The target is a VOC family protein from Sphingobacterium, with the sequence: MKLDPIVAVQDVQKSAVWYERLLNLHNSHGGENFAVLQDSSGETIICLHQWAEHHHPSMENPDLAHGNGLILYFKTKDYQGIYDTAKEMQIKMIEDLHRNMNSKKMEFSFYDLDGYYISITEDHNYEG

The starting binder is a nanobody, numbered sequentially along its chain: QVQLVESGGGLVQPGGSLRLSCAASGFIFTLTLFGWYRQAPGKQRELVARFAVKVNPKYADSVKGRFTISGDNAKNTVYLQMNSLKPEDTAVYYCNADDLVPPSDGEETNYWGQGTQVTVSS

Modelled complex:
Amino acid sequence: MKLDPIVAVQDVQKSAVWYERLLNLHNSHGGENFAVLQDSSGETIICLHQWAEHHHPSMENPDLAHGNGLILYFKTKDYQGIYDTAKEMQIKMIEDLHRNMNSKKMEFSFYDLDGYYISITEDHNYEG
Amino acid sequence: QVQLVESGGGLVQPGGSLRLSCAASGFIFTLTLFGWYRQAPGKQRELVARFAVKVNPKYADSVKGRFTISGDNAKNTVYLQMNSLKPEDTAVYYCNADDLVPPSDGEETNYWGQGTQVTVSS
């Protein structure tokens, strides 16, 4: 079983460019109202969908809190490179780069262009 | 003050080439999503190409392989190289800039130039 997160955004193509630059992803979808963001291995990481009036009940009301109670938790070996890029992009950190006391991993967090909460965290092989 | 100034339009024969320029002032070039759009008489404005630093450009299907968007950060300028021009490419071409910084509610982040006419006729 594999999860493909789909989040509703104000401007799909602008958000796709933002994610592509920050996370080194690429948009593999050609339409204006939907983006499929993949890593260099071709794995889908996140999808972006235009807000819809009458099609997806979860995407009908942009005035409700975006992703309240949801963390988009990205684990990566290149957390430092993403941090440096985020600073270049003038992204405001909610929690700046630090070691999490529970996981013992480096992490930082911020909101995306639409207010979805993102945490970037250090990825290591626990057994290798 | 932000400003976008297009240049390089004109009259060209089918199969010809033009290079459009968009001089962008007042933008942080590395934090801006640039685009070329076009609008033919009686038609809706349509995307031609998008450019952002460190991101692969994106093109409309109708121009893919013929048009190339590029940027020069040192000159704060975005270019559209248009090759193998066809009569259907006739339109006013607009430079667009949009900030990659989260906007305040209701705040404008999307800016347009005045446009430059491209006419492809035999």

Nothing here has been measured: all structures and effects on binding are a model's predictions.

What happens with methionine in place of Thr30 and lysine in place of Leu33, both in the binder's CDR1?

Result: Predicted affinity decreases sharply, and the starting design remains the incumbent, the best so far. Thr30 hydrogen-bonds through its backbone to target Arg21, while Leu33 rests against target Lys14 and Val17. The mutant cannot be placed reliably, but a positive charge beside that lysine and valine is a plausible cause.

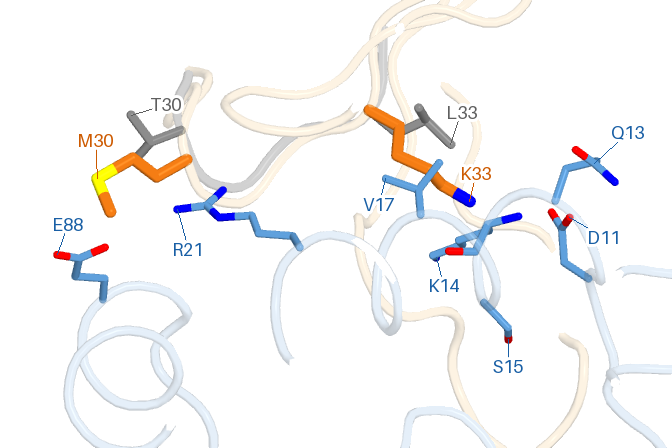
Lysine in place of Leu33 and methionine in place of Thr30, overlaid on the earlier pose, with old side chains gray, new ones orange and target residues, including Lys14, Val17 and Arg21, blue. Here and below, any dashes link polar atoms that lie close in one sampled model; the text goes by what most predictions agree on, which may be fewer bonds.

How does the binder fare with tyrosine in place of Leu31, proline in place of Leu33 and isoleucine in place of Val53?

Result: The modelled interaction gets much weaker, leaving no trustworthy pose. In the incumbent, Leu31 lies against target Met89 and Gln90, and Val53 of CDR2 grazes target Arg21. Proline may distort CDR1, though its effect cannot be separated from the others.

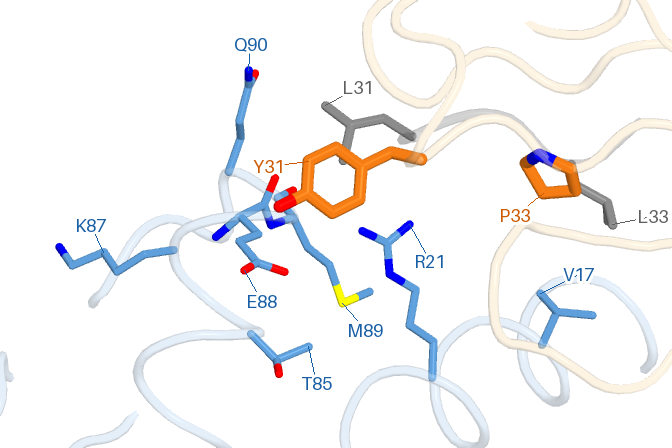
Tyrosine in place of Leu31 and proline in place of Leu33, overlaid on the earlier pose near target Val17, Met89 and Gln90.

What about tyrosine in place of Leu33, glycine in place of Arg50 in CDR2 and phenylalanine in place of Leu100 in CDR3?

Result: These replacements are predicted to weaken binding greatly, and the pose is uncertain. Glycine cannot reproduce Arg50's salt bridge to target Glu32 or its packing against target Gln13. Both leucines touch target Val17, where rings may be too bulky.

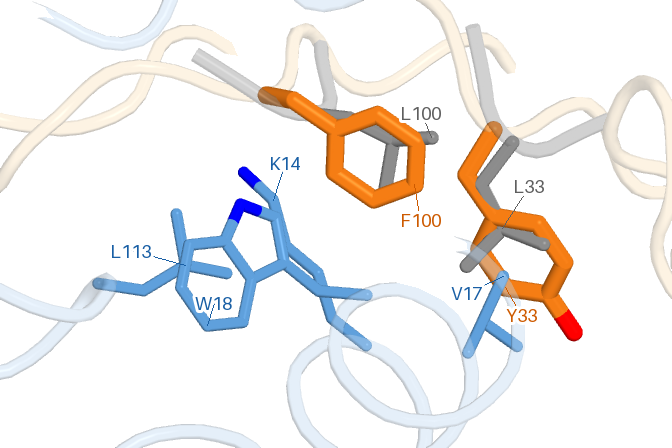
Phenylalanine in place of Leu100 and tyrosine in place of Leu33, with target Lys14, Val17 and Trp18.

What if the binder has phenylalanine in place of each of Val53, Lys54 and Leu100?

Result: Predicted affinity falls steeply. Lys54 can no longer form its salt bridge with target Glu88, and the rings may crowd the target helix bearing Val17 and Arg21. Without a dependable pose, that remains a guess.

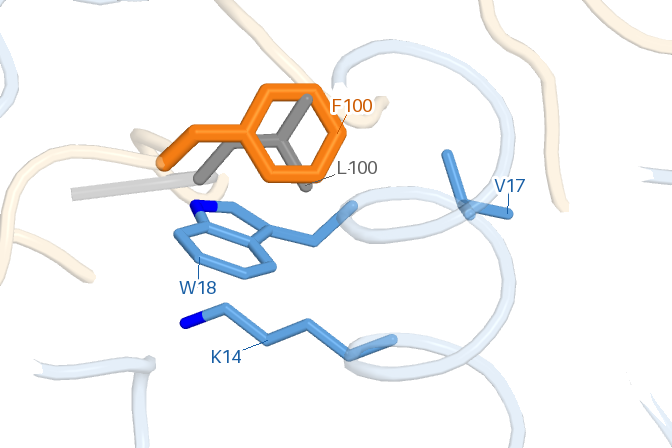
Phenylalanine in place of Leu100, with target Lys14, Val17 and Trp18.

What follows from asparagine in place of Asp99 and leucine in place of Val101, both in CDR3?

Result: Predicted binding is essentially unchanged, so the starting design stays the incumbent. Asn99 keeps the hydrogen bond to target Lys14, which uses the binder's backbone. Val101 has no stable contact, and Leu101 only brushes target Lys14, Met89, Gln90 and Leu113.

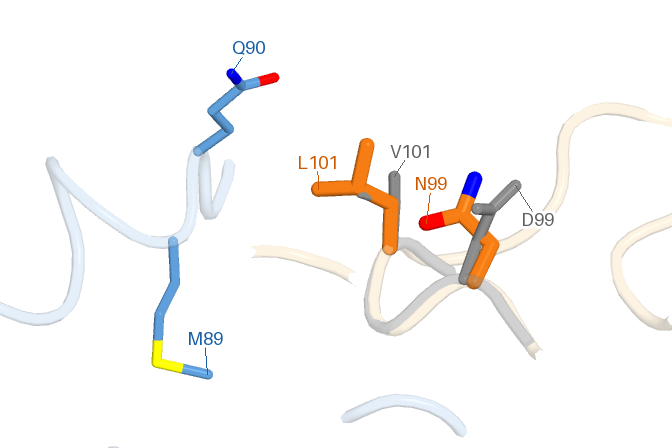
Leucine in place of Val101 and asparagine in place of Asp99, with target Met89 and Gln90.

How does a mutant do with phenylalanine in place of Leu31, leucine in place of Asp98 and threonine in place of Val101?

Result: The modelled interaction gets stronger, and this mutant becomes the incumbent. Phe31 spreads across target Arg21, Thr85, Glu88 and Met89, a broader patch than leucine covers. Leu98 gives up a salt bridge to target Lys14 but still lies against it, and removes a negative charge near target Asp11. Thr101 reaches target Met89. Elsewhere, the backbone of binder Val53 gains a hydrogen bond to target Arg21. Better packing and less repulsion may both contribute.

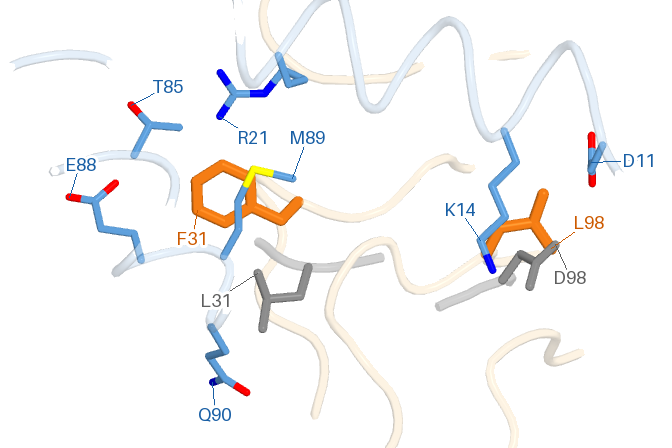
Phenylalanine in place of Leu31 and leucine in place of Asp98, with target Asp11, Lys14, Arg21 and Met89.

What comes of threonine in place of Val53, arginine in place of Asp105 and serine in place of Thr109?

Result: Predicted affinity decreases greatly, and the contacts do not explain why. Thr53 keeps the backbone bond to target Arg21 and adds packing there. In CDR3, position 109 hydrogen-bonds to target Lys14 before and after, and position 105 has no lasting contact either way.

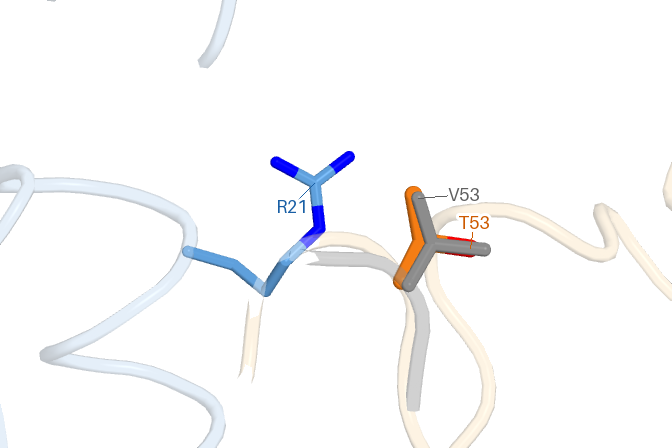
Threonine in place of Val53, beside target Arg21.

What is the effect of serine in place of Thr30 and isoleucine in place of Pro102?

Result: The pair is predicted to strengthen binding and is carried forward. Ser30 preserves the backbone bond to target Arg21. Pro102 leans on target Gln90, whereas Ile102 hydrogen-bonds through its backbone to target Lys14. Binder Ser104 also settles against target Leu113, with a hydrogen bond between their backbones. Removing proline may let CDR3 rearrange, although neither replacement is tested alone.

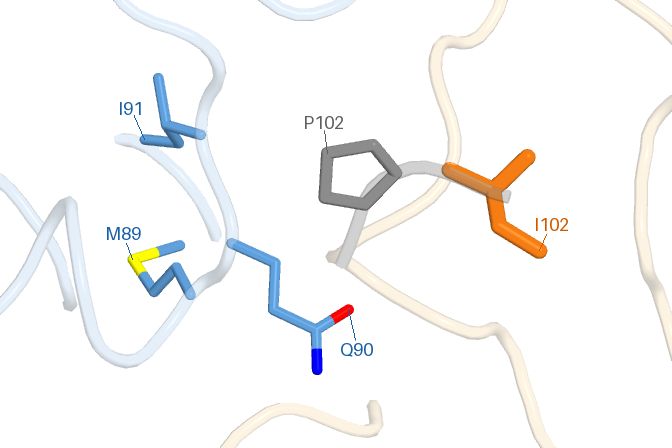
Isoleucine in place of Pro102, with target Met89, Gln90 and Ile91.

What about aspartate in place of Lys54, leucine in place of Thr101 and aspartate in place of Glu108?

Result: The modelled interaction gets weaker. In the incumbent, Lys54 now sits against the like-charged target Arg21, and Glu108 lies near target Asp11. Both repulsions go, but Asp54 hardly reaches the arginine and Asp108 has no stable partner. Leu101 touches target Met89 as threonine does. Lost packing at position 54 may be part of the cost.

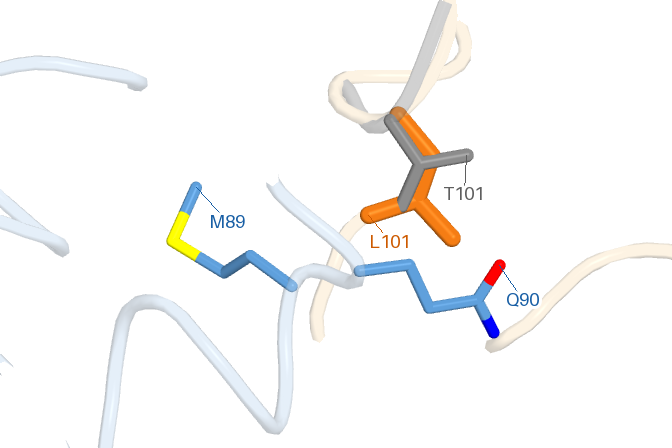
Leucine in place of Thr101, with target Met89 and Gln90.

How does CDR1 respond to tyrosine in place of Ser30, tryptophan in place of Phe31 and proline in place of Leu33?

Result: A large decrease in predicted affinity follows, with no reliable placement. Ser30's bond to target Arg21, Phe31's broad packing and Leu33's contact with target Val17 are all at stake. Added bulk, proline's backbone constraint or both could be responsible.

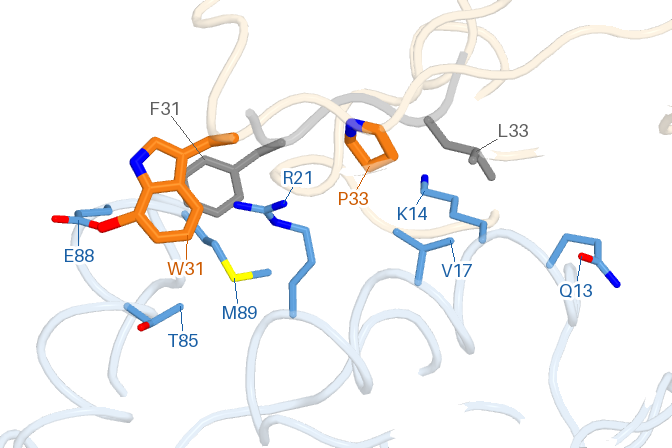
Tryptophan in place of Phe31 and proline in place of Leu33, with target Val17, Arg21 and Met89.

What happens with isoleucine in place of Arg50, tyrosine in place of Lys58 and serine in place of Asp99?

Result: This mutant is predicted to weaken binding severely. Arg50 and Lys58 of CDR2 both form salt bridges with target Glu32, and Lys58 also hydrogen-bonds to target Gln13 and the backbone of Gly30 and Gly31. Their replacements still touch Gln13, and Tyr58 bonds to Gly30, but the charge pairing is gone. The binder shifts, and its Ile102 and Ser104 lose their backbone bonds, suggesting that the salt bridges help position the whole nanobody.

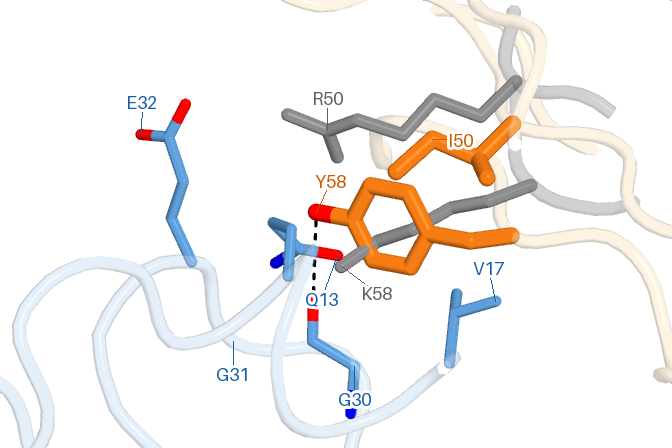
Tyrosine in place of Lys58 and isoleucine in place of Arg50, with target Gln13, Gly30 and Glu32.

What do isoleucine in place of Leu33 and glutamate in place of Asp105 do?

Result: Predicted affinity decreases. Ile33 touches target Lys14 as well as Val17, and Glu105 skims target His66, Leu113 and Asp114, where aspartate skims only Leu113. These contacts offer no clear reason for the loss.

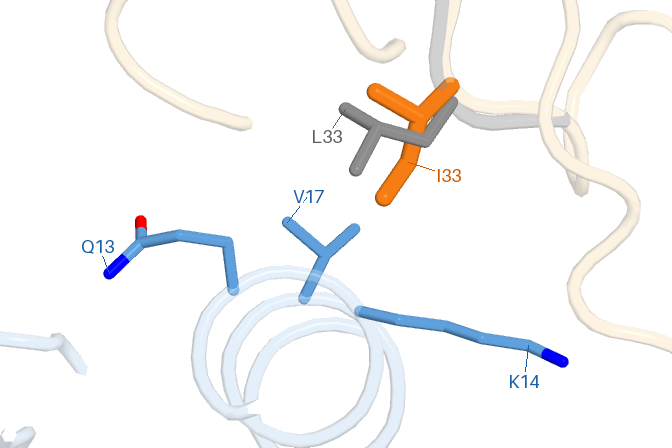
Isoleucine in place of Leu33, with target Gln13, Lys14 and Val17.

What if the binder carries aspartate in place of Phe31, histidine in place of Arg50 and methionine in place of Pro103?

Result: The modelled interaction gets far weaker, and no convincing pose emerges. Aspartate would trade Phe31's packing for a negative charge near target Glu88, and the shorter, mostly neutral histidine is unlikely to keep the salt bridge to target Glu32. Pro103 has only glancing contact with target Lys14 and Leu113 to lose.

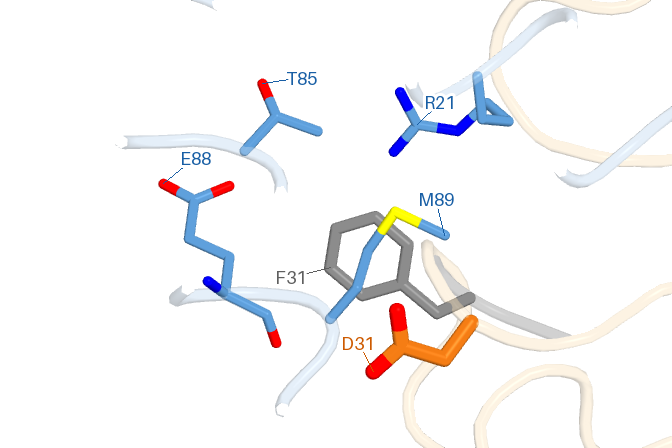
Aspartate in place of Phe31, overlaid on the earlier pose near target Arg21, Thr85, Glu88 and Met89.

How about isoleucine in place of Lys58 and threonine in place of Ser104?

Result: Together they are predicted to weaken binding. Thr104 keeps serine's contacts with target Leu113, adds hydrogen bonds to that residue's backbone and to target Asp114, and touches target Lys14. Ile58, however, loses lysine's hydrogen bonds and its salt bridge to target Glu32, which probably outweighs those gains.

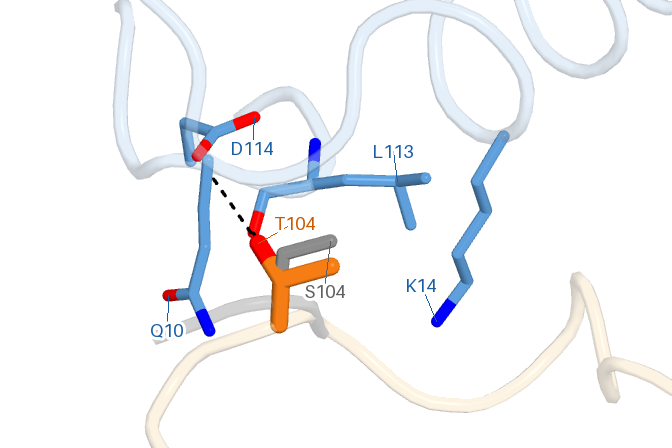
Threonine in place of Ser104, with target Lys14, Leu113 and Asp114.

What does glutamate in place of Leu33 do on its own?

Result: Predicted affinity drops sharply, and the binder has no well-defined pose. Here the loss belongs to one replacement. Leu33 covers the nonpolar target Val17, and burying a carboxylate there is probably costly, even with target Lys14 nearby.

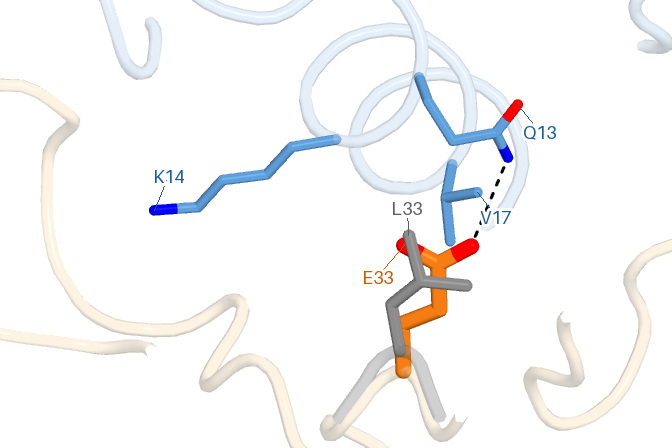
Glutamate in place of Leu33, with target Gln13, Lys14 and Val17.

What follows from glutamate in place of both Lys54 and Asn56, with serine in place of Thr109?

Result: Predicted affinity increases, and all three replacements enter the incumbent. Glu54 keeps the packing against target Arg21 and turns repulsion into a salt bridge, apparently having the reach that aspartate lacks. Glu56, like asparagine, only grazes target His26. Ser109 hydrogen-bonds to target Lys14, which Thr109 no longer does in the previous incumbent. The charge reversal is a likely contributor, but it is not isolated.

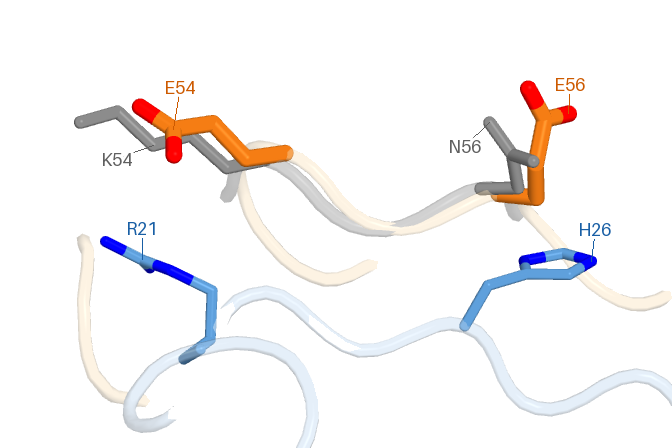
Glutamate in place of Lys54 and of Asn56, with target Arg21 and His26.

What comes of glycine in place of Glu54, valine in place of Thr101 and proline in place of Ser104?

Result: The modelled interaction gets much weaker, and the pose cannot be trusted. Glycine removes the salt bridge to target Arg21. Proline, lacking an amide hydrogen, may disrupt the backbone bond that Ser104 makes with target Leu113. Valine is similar in size to Thr101, so it might still fit against target Met89.

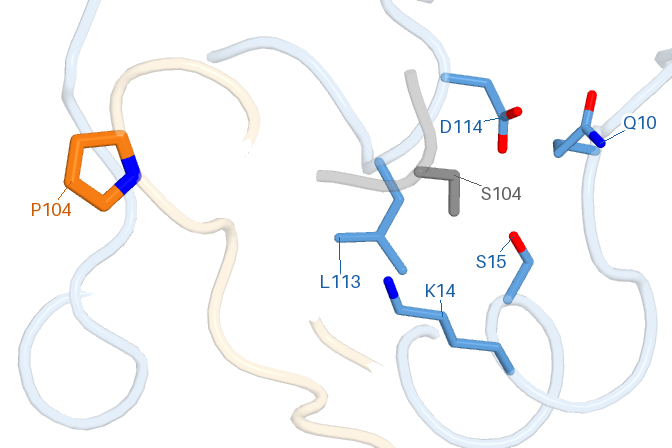
Proline in place of Ser104, overlaid on the earlier pose near target Gln10, Lys14 and Leu113.

What is the effect of tryptophan in place of Ser109?

Result: This single replacement is predicted to strengthen binding and is kept. Serine's hydrogen bond to target Lys14 gives way to a broad ring lying against target Asp11 and Lys14. That lysine also gains packing from binder Leu98 and a hydrogen bond from binder Ser104, while binder Val53 loses its packing against target Arg21. Enclosing the lysine more fully seems to be worth more than the lost contacts.

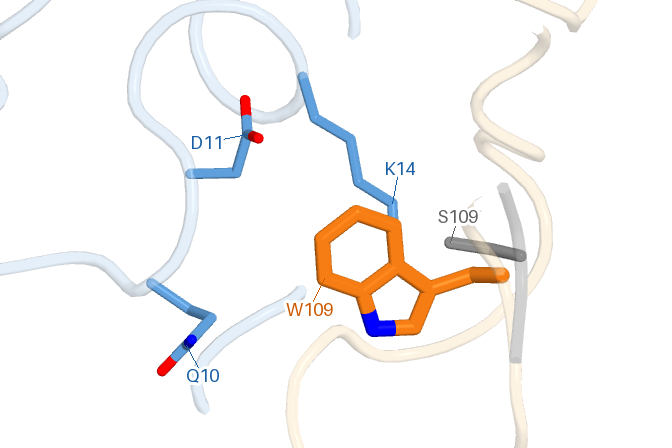
Tryptophan in place of Ser109, with target Gln10, Asp11 and Lys14.

This incumbent is the best design overall, with a confidently modelled interface and far stronger predicted binding than the start. It carries Ser30, Phe31, Glu54, Glu56, Leu98, Thr101, Ile102 and Trp109: QVQLVESGGGLVQPGGSLRLSCAASGFIFSFTLFGWYRQAPGKQRELVARFAVEVEPKYADSVKGRFTISGDNAKNTVYLQMNSLKPEDTAVYYCNALDLTIPSDGEEWNYWGQGTQVTVSS

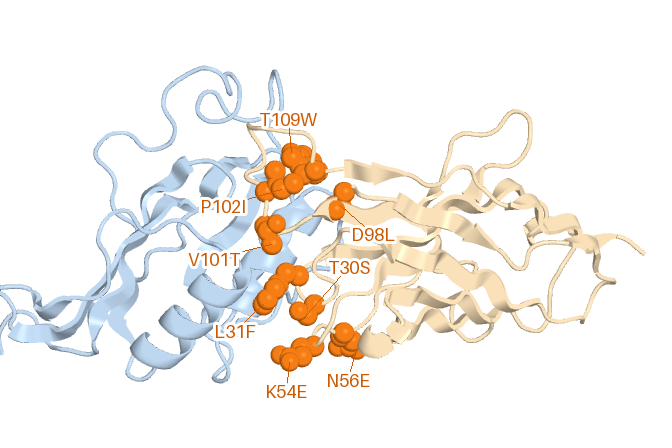
The whole final complex, with the target pale blue, the binder pale orange and side chains that differ from the start as orange spheres.

The predictions favor a binder that covers the target helix from Gln13 to Arg21 with nonpolar side chains and matches the charges around it. Binder Leu33, Val55 and Leu100 cover target Val17, while Phe31 spans target Arg21, Glu88 and Met89, with Thr101 also against that methionine. Leu98 and the large aromatic Trp109 flank target Lys14. Long positive side chains at binder positions 50 and 58 pair with target Glu32, and glutamate at 54 pairs with target Arg21. Backbone hydrogen bonds from binder positions 30, 53, 102 and 104 complete the interface, so loop shape probably matters too.

The clearest thing to avoid is a charge at binder position 33, where glutamate alone is very damaging and every mutant lacking leucine has lower predicted affinity. With less certainty, because the replacements come in groups, the predictions also disfavor removing the positive charge at 50 or 58, aspartate at 31, short side chains at 54, phenylalanine at 100 and proline at 104.